Target, an antibiotic biosynthesis monooxygenase from Pseudomonadota: MAAGVILEVKAKPGTGDELVAFFRSILPETRAHDGCTSVETLRNSDDPDLVVVVEVWESREQYEKYLAWQRDRGTSARLIGRLAESPSIRHFELTDA

Starting binder, a 119-residue nanobody: EVQLVESGGGVVQPGGSLRLSCAASGFTSIIDIMYWYRQAAGIERELIASIDDDGTTKYVDSVKGRFTISRDNSENTMYLQMNSLRAEDTGLYYCAAEEKNRYETRIYWGQGTLVTVSS

A model of the two together, with the target as the first chain:
Amino acid sequence: MAAGVILEVKAKPGTGDELVAFFRSILPETRAHDGCTSVETLRNSDDPDLVVVVEVWESREQYEKYLAWQRDRGTSARLIGRLAESPSIRHFELTDA
Amino acid sequence: EVQLVESGGGVVQPGGSLRLSCAASGFTSIIDIMYWYRQAAGIERELIASIDDDGTTKYVDSVKGRFTISRDNSENTMYLQMNSLRAEDTGLYYCAAEEKNRYETRIYWGQGTLVTVSS
């Protein structure tokens, strides 16, 4: 079942541009990962440090393998080190709407 | 409320040992996976070790054989035994944990505990 993922992250104060650049550097590899259908990066119109990544995957299982892979190779640590707050990852099922 | 509190950091000479602790509270079940990161001045935060709820451990090459991660599920506490410490091990050490349910994955981390290895 196709899965949606919303990752919400808050950069350390005044570092939103660097956080977006970090995503620009890593997300091409994410888009090429087995099961990844799409990835779009959004920035809040009023808070330049608040970034949302909207993802579609063929399954939640494939996303969870990808997340474990990013943790194990140290990419998640690099992301977390740029954040002011704990990231929020929410899981969804795609609909036909 | 989930909280992670690190302790056990300090100043030690090269070749010395320290044991870090991470006390987890506010979880209602066993945490799926816990890990240690470290961050030295001017360096990106790096993963150093992880342990899952089954006790499976992983280490980065730079700490293998010197550091041991362990977990006490009865106290909901994670430890990092650091032996043969080197100057390059100096940094702020963070514990982290992943909590998963069908709707959400949350990644938590503590405030960090400072380890200084100096001669």

The site has a helical part, including target Arg60, Glu64, Arg71, Asp72 and Ile80, and a loop leading into a strand at target Ile89 to His91. The binder's CDR1, CDR2 and framework lie against the helices, while CDR3 reaches the helices, loop and strand. Numbering is sequential along each chain and follows no antibody scheme. All structures and outcomes here are computed, not measured.

Each variant makes swaps in the incumbent, the best binder so far.

The first variant makes Asp52Tyr and Asp53Ser in CDR2, where neither aspartate has a lasting contact with the target. With these swaps, the binder's predicted hold is about unchanged. Tyr52 gains a hydrogen bond to target Arg71, and Ser53 finds no steady partner. The new bond may do little more than replace one to water.

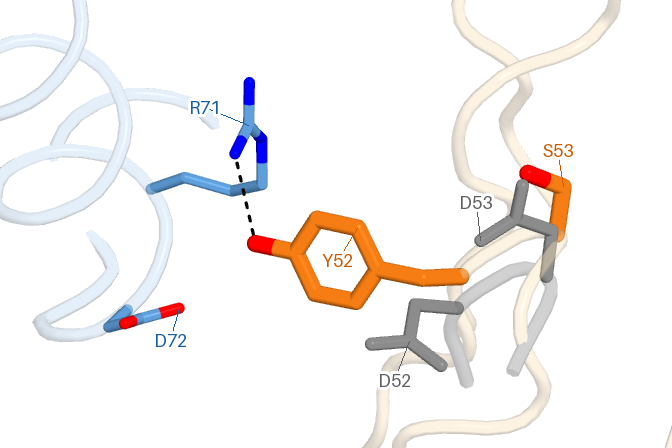
Asp52Tyr and Asp53Ser near target Arg71 and Asp72, with old side chains gray, new ones orange and target residues blue. Here and below, any dashes link polar atoms that lie close in one sampled model; a bond that most other predictions lack is treated as absent in the text.

Thr105Phe and Ile107Ser sit in CDR3. Thr105 pairs its backbone with target Ile89, packs against that residue and hydrogen-bonds to target His91. Ile107 rests on target Ile80 and Pro87, with a backbone hydrogen bond to target Ser86. If you make both swaps, predicted binding goes down sharply. The binder can no longer be placed reliably. Phenylalanine may crowd the strand pairing, or serine may give up needed hydrophobic bulk.

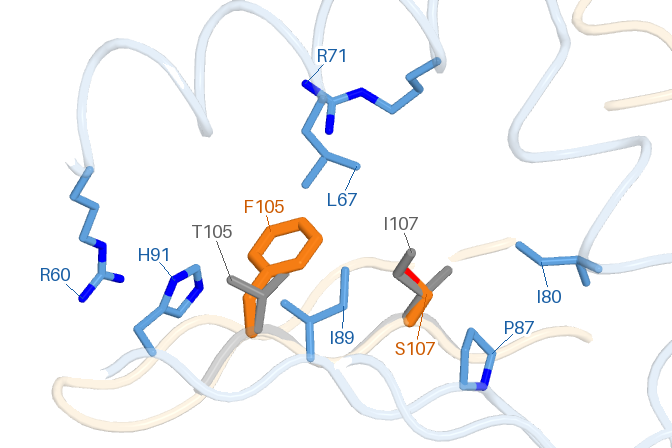
Thr105Phe and Ile107Ser, with target Ile80, Pro87, Ile89 and His91.

Arg102Pro changes a CDR3 residue that has a backbone hydrogen bond to target Arg60. Swapping it in leaves a far weaker predicted binder, with no dependable docked arrangement. Proline lacks an amide hydrogen and restricts backbone angles, so it probably disrupts the shape this loop needs.

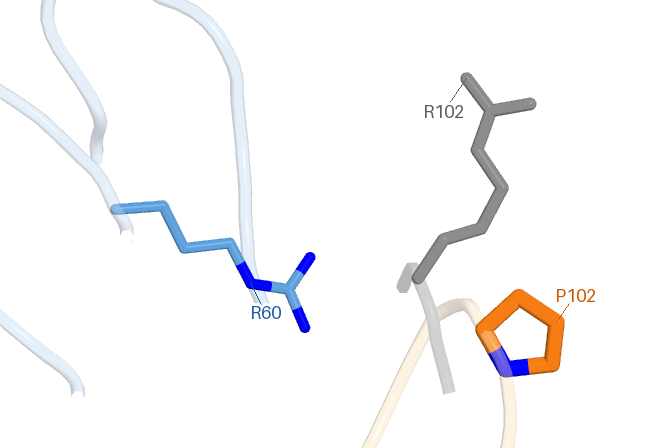
Arg102Pro beside target Arg60.

Still on the starting design, the next variant combines Tyr35Ile, Arg102Glu and Tyr103Gln. Tyr35 in CDR1 leans on target Arg71, Arg102 has its bond to target Arg60, and Tyr103 pairs backbones with target His91. With the three swaps, the modelled hold tightens, and this becomes the incumbent. The new residues keep the same contacts, so those don't explain the gain. Removing a positive charge near target Arg60 could help, but no single swap can take the credit.

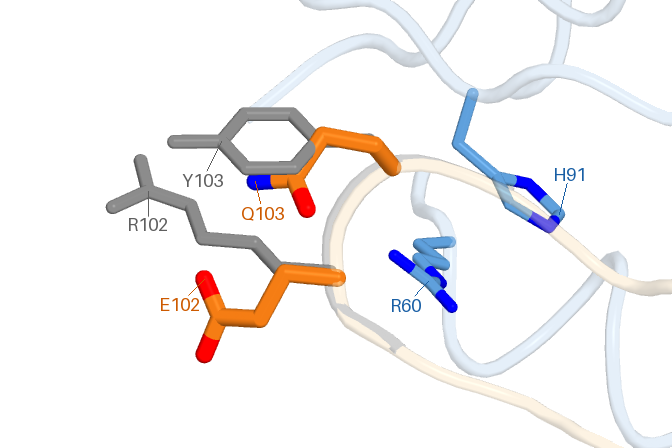
Tyr103Gln and Arg102Glu, with target Arg60 and His91.

Glu104Ala shortens a CDR3 side chain that only grazes target Ile89, Arg90 and His91. If you make it, predicted binding stays put, and the incumbent stands. Alanine brushes the same residues, suggesting that the glutamate's charge contributes little.

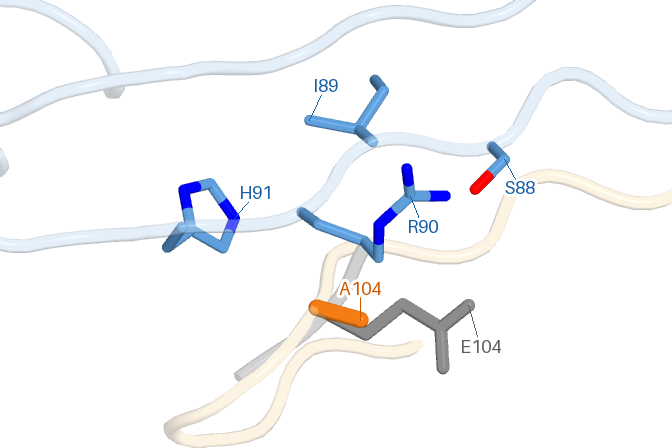
Glu104Ala alongside target Ser88 to His91.

Glu98Trp and Lys100Asn replace CDR3 residues that form salt bridges, Glu98 with target Arg71 and Lys100 with target Glu64. The result is expected to be about an equally good binder, and is not kept. Trp98 lies against target Leu67, Arg71 and Ser76, Asn100 has no stable contact, and binder Leu47 comes off target Asp72. The ring's packing may offset whatever the lost contacts supply.

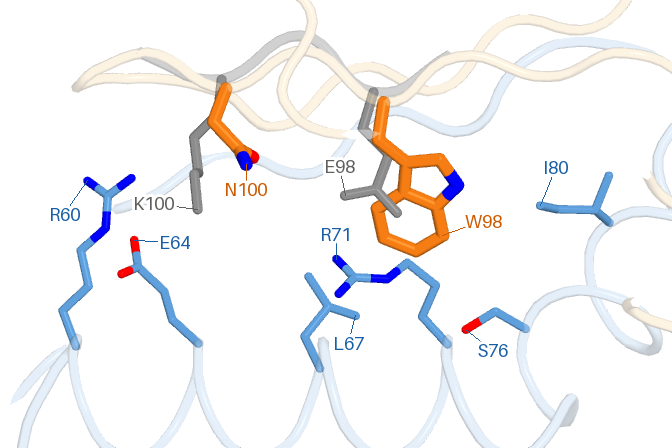
Glu98Trp and Lys100Asn among target Glu64, Leu67, Arg71 and Ser76.

Ile107Gln and Tyr108Arg lie at the end of CDR3. In the incumbent, Ile107 touches target Pro87 and has its backbone bond to target Ser86, a residue Tyr108 only skims. With this pair, the computed hold loosens greatly. Gln107 keeps the backbone bond but loses the packing, and Arg108 remains marginal. Binder Leu47 shifts from target Asp72 to target Arg71, and binder Arg45 is no longer close to target Lys12. A polar amide may suit the greasy surroundings of position 107 poorly, though the added charge could also hurt.

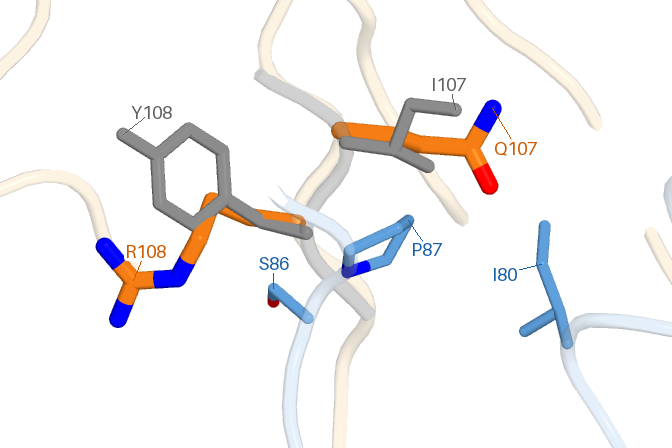
Ile107Gln and Tyr108Arg, with target Ile80, Ser86 and Pro87.

Glu102Arg and Gln103Tyr restore two starting residues, here together with Ile107Tyr. The outgoing residues make backbone bonds to target Arg60, His91 and Ser86 respectively, and Ile107 also meets target Pro87. If you make all three, predicted binding goes down. The backbone bonds survive, and Tyr107 reaches target Ile89 as well as Pro87, so more contact need not mean a better fit. The cost could lie in the bulky ring, the reversions or both.

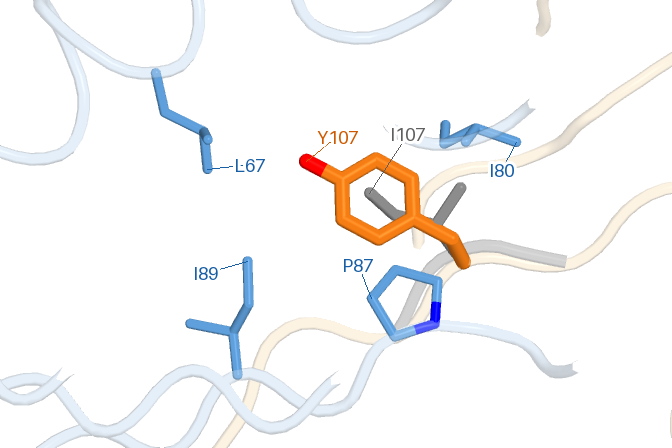
Ile107Tyr among target Leu67, Ile80, Pro87 and Ile89.

Next come Asn101Glu and Glu104His in CDR3. Asn101 has a backbone bond to target Arg60, while Glu104 sits at the fringe of the target strand. Swapping these in leaves the predicted affinity about level, so the incumbent stays. Glu101 retains the bond, and His104 packs against and hydrogen-bonds to target Arg90. Those additions may be too exposed to solvent to count for much.

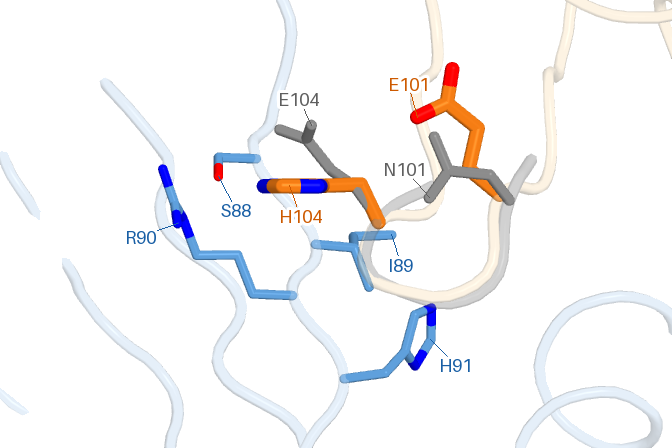
Glu104His and Asn101Glu, with target Ser88 to His91.

Ile35Tyr and Glu102Arg put back starting residues while leaving Gln103 in place. Ile35 contacts target Arg71, and Glu102 has the backbone bond to target Arg60. With both reverted, the predicted hold loosens. Those contacts persist, binder Glu104 now engages target Ser88 and Arg90, and binder Tyr108 settles on target Ser86, so the contacts don't account for the drop. At least one of Ile35 and Glu102 appears preferable to the original, perhaps because Arg102 repels target Arg60.

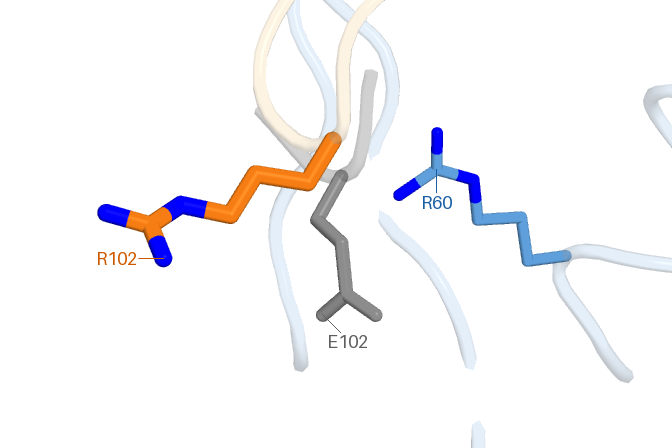
Glu102Arg beside target Arg60.

Lys100His alters the CDR3 lysine that forms a salt bridge with target Glu64. If you make this swap, predicted binding goes up, and His100 joins the incumbent. It hydrogen-bonds to target Glu64, while binder Glu98 adds packing against target Arg71. A compact, mostly neutral histidine may satisfy the glutamate without bringing positive charge near the target's arginines.

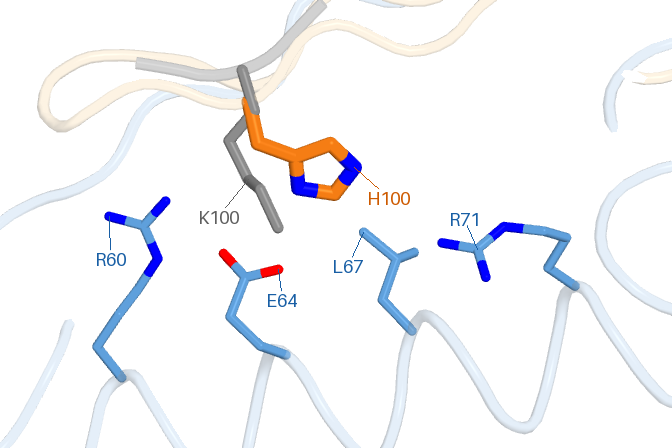
Lys100His, with target Arg60, Glu64, Leu67 and Arg71.

Ile33Tyr in CDR1 comes with Tyr108Glu in CDR3. In this incumbent, Ile33 rests on target Arg71 and Tyr108 on target Ser86. Swapping in the pair gives a stronger predicted binder, and both carry forward. Tyr33 still packs against target Arg71 and Glu108 hydrogen-bonds to target Ser86, although binder Arg45 and Ile107 lose their packing on target Ala77 and Pro87 respectively. An aromatic ring is a good partner for arginine's flat, charged end, but either swap could be responsible.

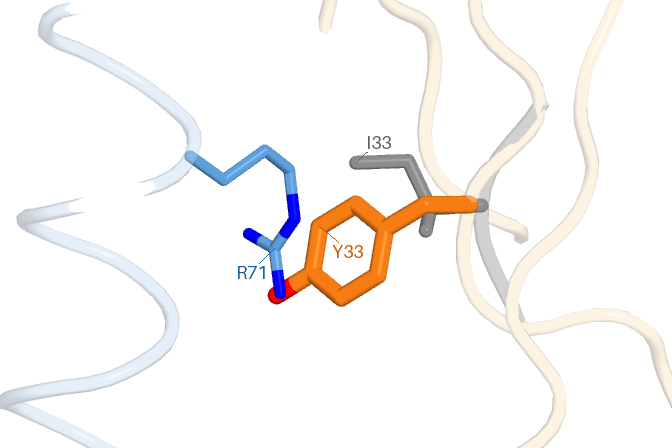
Ile33Tyr beside target Arg71.

His100Arg and Gln103Thr change the residue that hydrogen-bonds to target Glu64 and the one that pairs backbones with target His91. With them, the modelled hold loosens. Arg100 forms a salt bridge with target Glu64 and Thr103 keeps the pairing, but binder Glu98 stops packing against target Arg71. This resembles the arrangement with Lys100 and suggests that a long cation fits less well here, though threonine may share the blame.

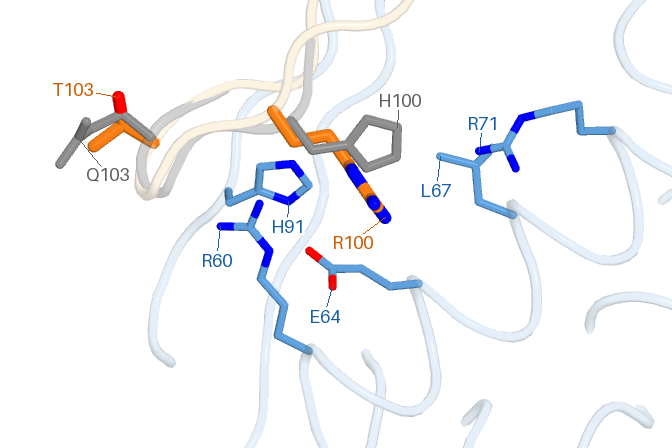
Gln103Thr and His100Arg, with target Arg60, Glu64, Arg71 and His91.

Another variant joins Glu98Asp to Ile107Tyr. Glu98 has both packing and a salt bridge with target Arg71, and Ile107 has its backbone bond to target Ser86. If you make these swaps, predicted binding falls steeply, and the complex is too uncertain to read contacts from. Aspartate may be too short to reach the arginine, and tyrosine may be too large for position 107.

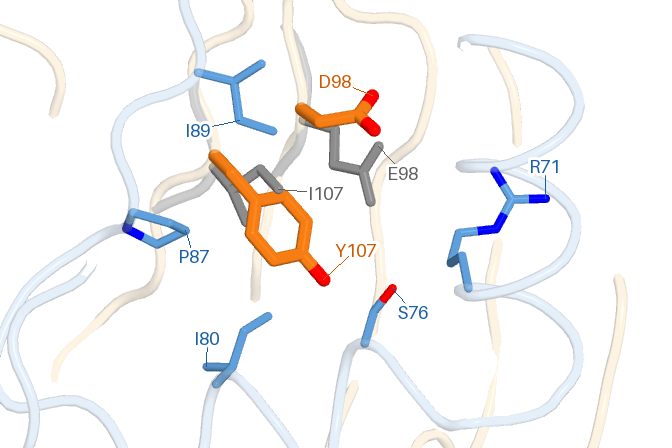
Ile107Tyr and Glu98Asp, with target Arg71, Ile80, Pro87 and Ile89.

Glu104Leu and Ile107Ser replace the glutamate that skirts the target strand and the isoleucine bonded to target Ser86. Swapping them in leaves a much weaker predicted binder. Leu104 lies on target Arg90, and Ser107 touches target Pro87 but loses the backbone bond. Binder Leu47 and Arg45 also part from target Asp72 and Lys12 respectively. Since position 104 tolerates other changes, serine is the likelier cause, perhaps because isoleucine's bulk holds this stretch of CDR3 in place.

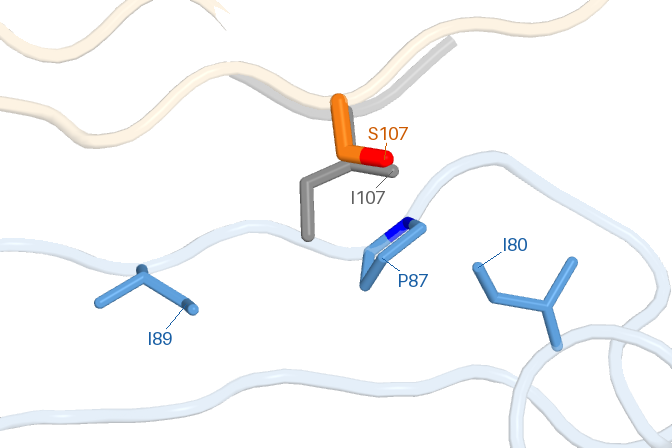
Ile107Ser near target Ile80, Pro87 and Ile89.

Glu102Gln removes the charge from a residue with a backbone bond to target Arg60. With it, the predicted hold is essentially unchanged, and the incumbent keeps Glu102. Glutamine makes the same bond, so a negative charge seems unnecessary here.

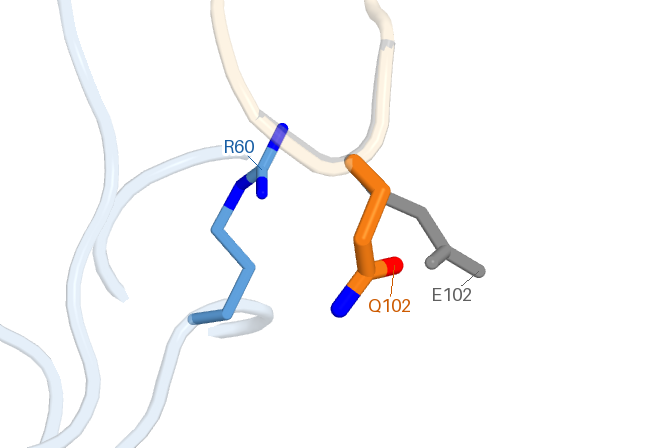
Glu102Gln beside target Arg60.

The best design overall is this one: EVQLVESGGGVVQPGGSLRLSCAASGFTSIIDYMIWYRQAAGIERELIASIDDDGTTKYVDSVKGRFTISRDNSENTMYLQMNSLRAEDTGLYYCAAEEHNEQETRIEWGQGTLVTVSS

It carries Ile33Tyr, Tyr35Ile, Lys100His, Arg102Glu, Tyr103Gln and Tyr108Glu. It is predicted to bind far better than the start, with a confidently modelled interface.

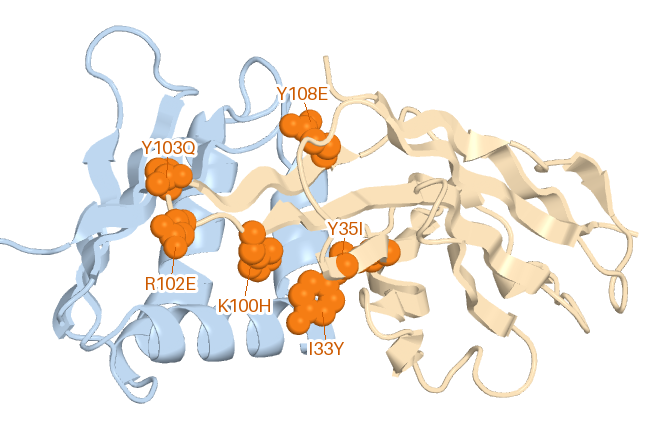
The final complex, with the target pale blue, the binder pale orange and side chains that differ from the start as orange spheres.

For this target, the predictions favor a CDR3 anchored by backbone hydrogen bonds: binder positions 101 and 102 to target Arg60, 103 and 105 to the target strand, and 107 to target Ser86. Around that, binder Tyr37 and Trp109 cover target Ile80, binder Glu44 pairs with target Arg78 and Arg82, and binder Leu47 and Lys58 meet target Asp72, although no variant tests those positions.

The preferred design surrounds target Arg71 with an aromatic Tyr33, an aliphatic Ile35 and an acidic Glu98. It offers histidine to target Glu64 and glutamate to target Ser86, and does about as well with glutamine as with glutamate at binder position 102. Positions 52, 53, 101 and 104 of the binder look tolerant.

The predictions argue against proline at 102 and, less firmly, against long positive side chains at 100 and 102. They also favor keeping the small, hydrogen-bonding Thr105 and the branched, hydrophobic Ile107. Every variant that replaces Ile107 fares worse, whether the substitute is small, polar or aromatic, though each carries other swaps too.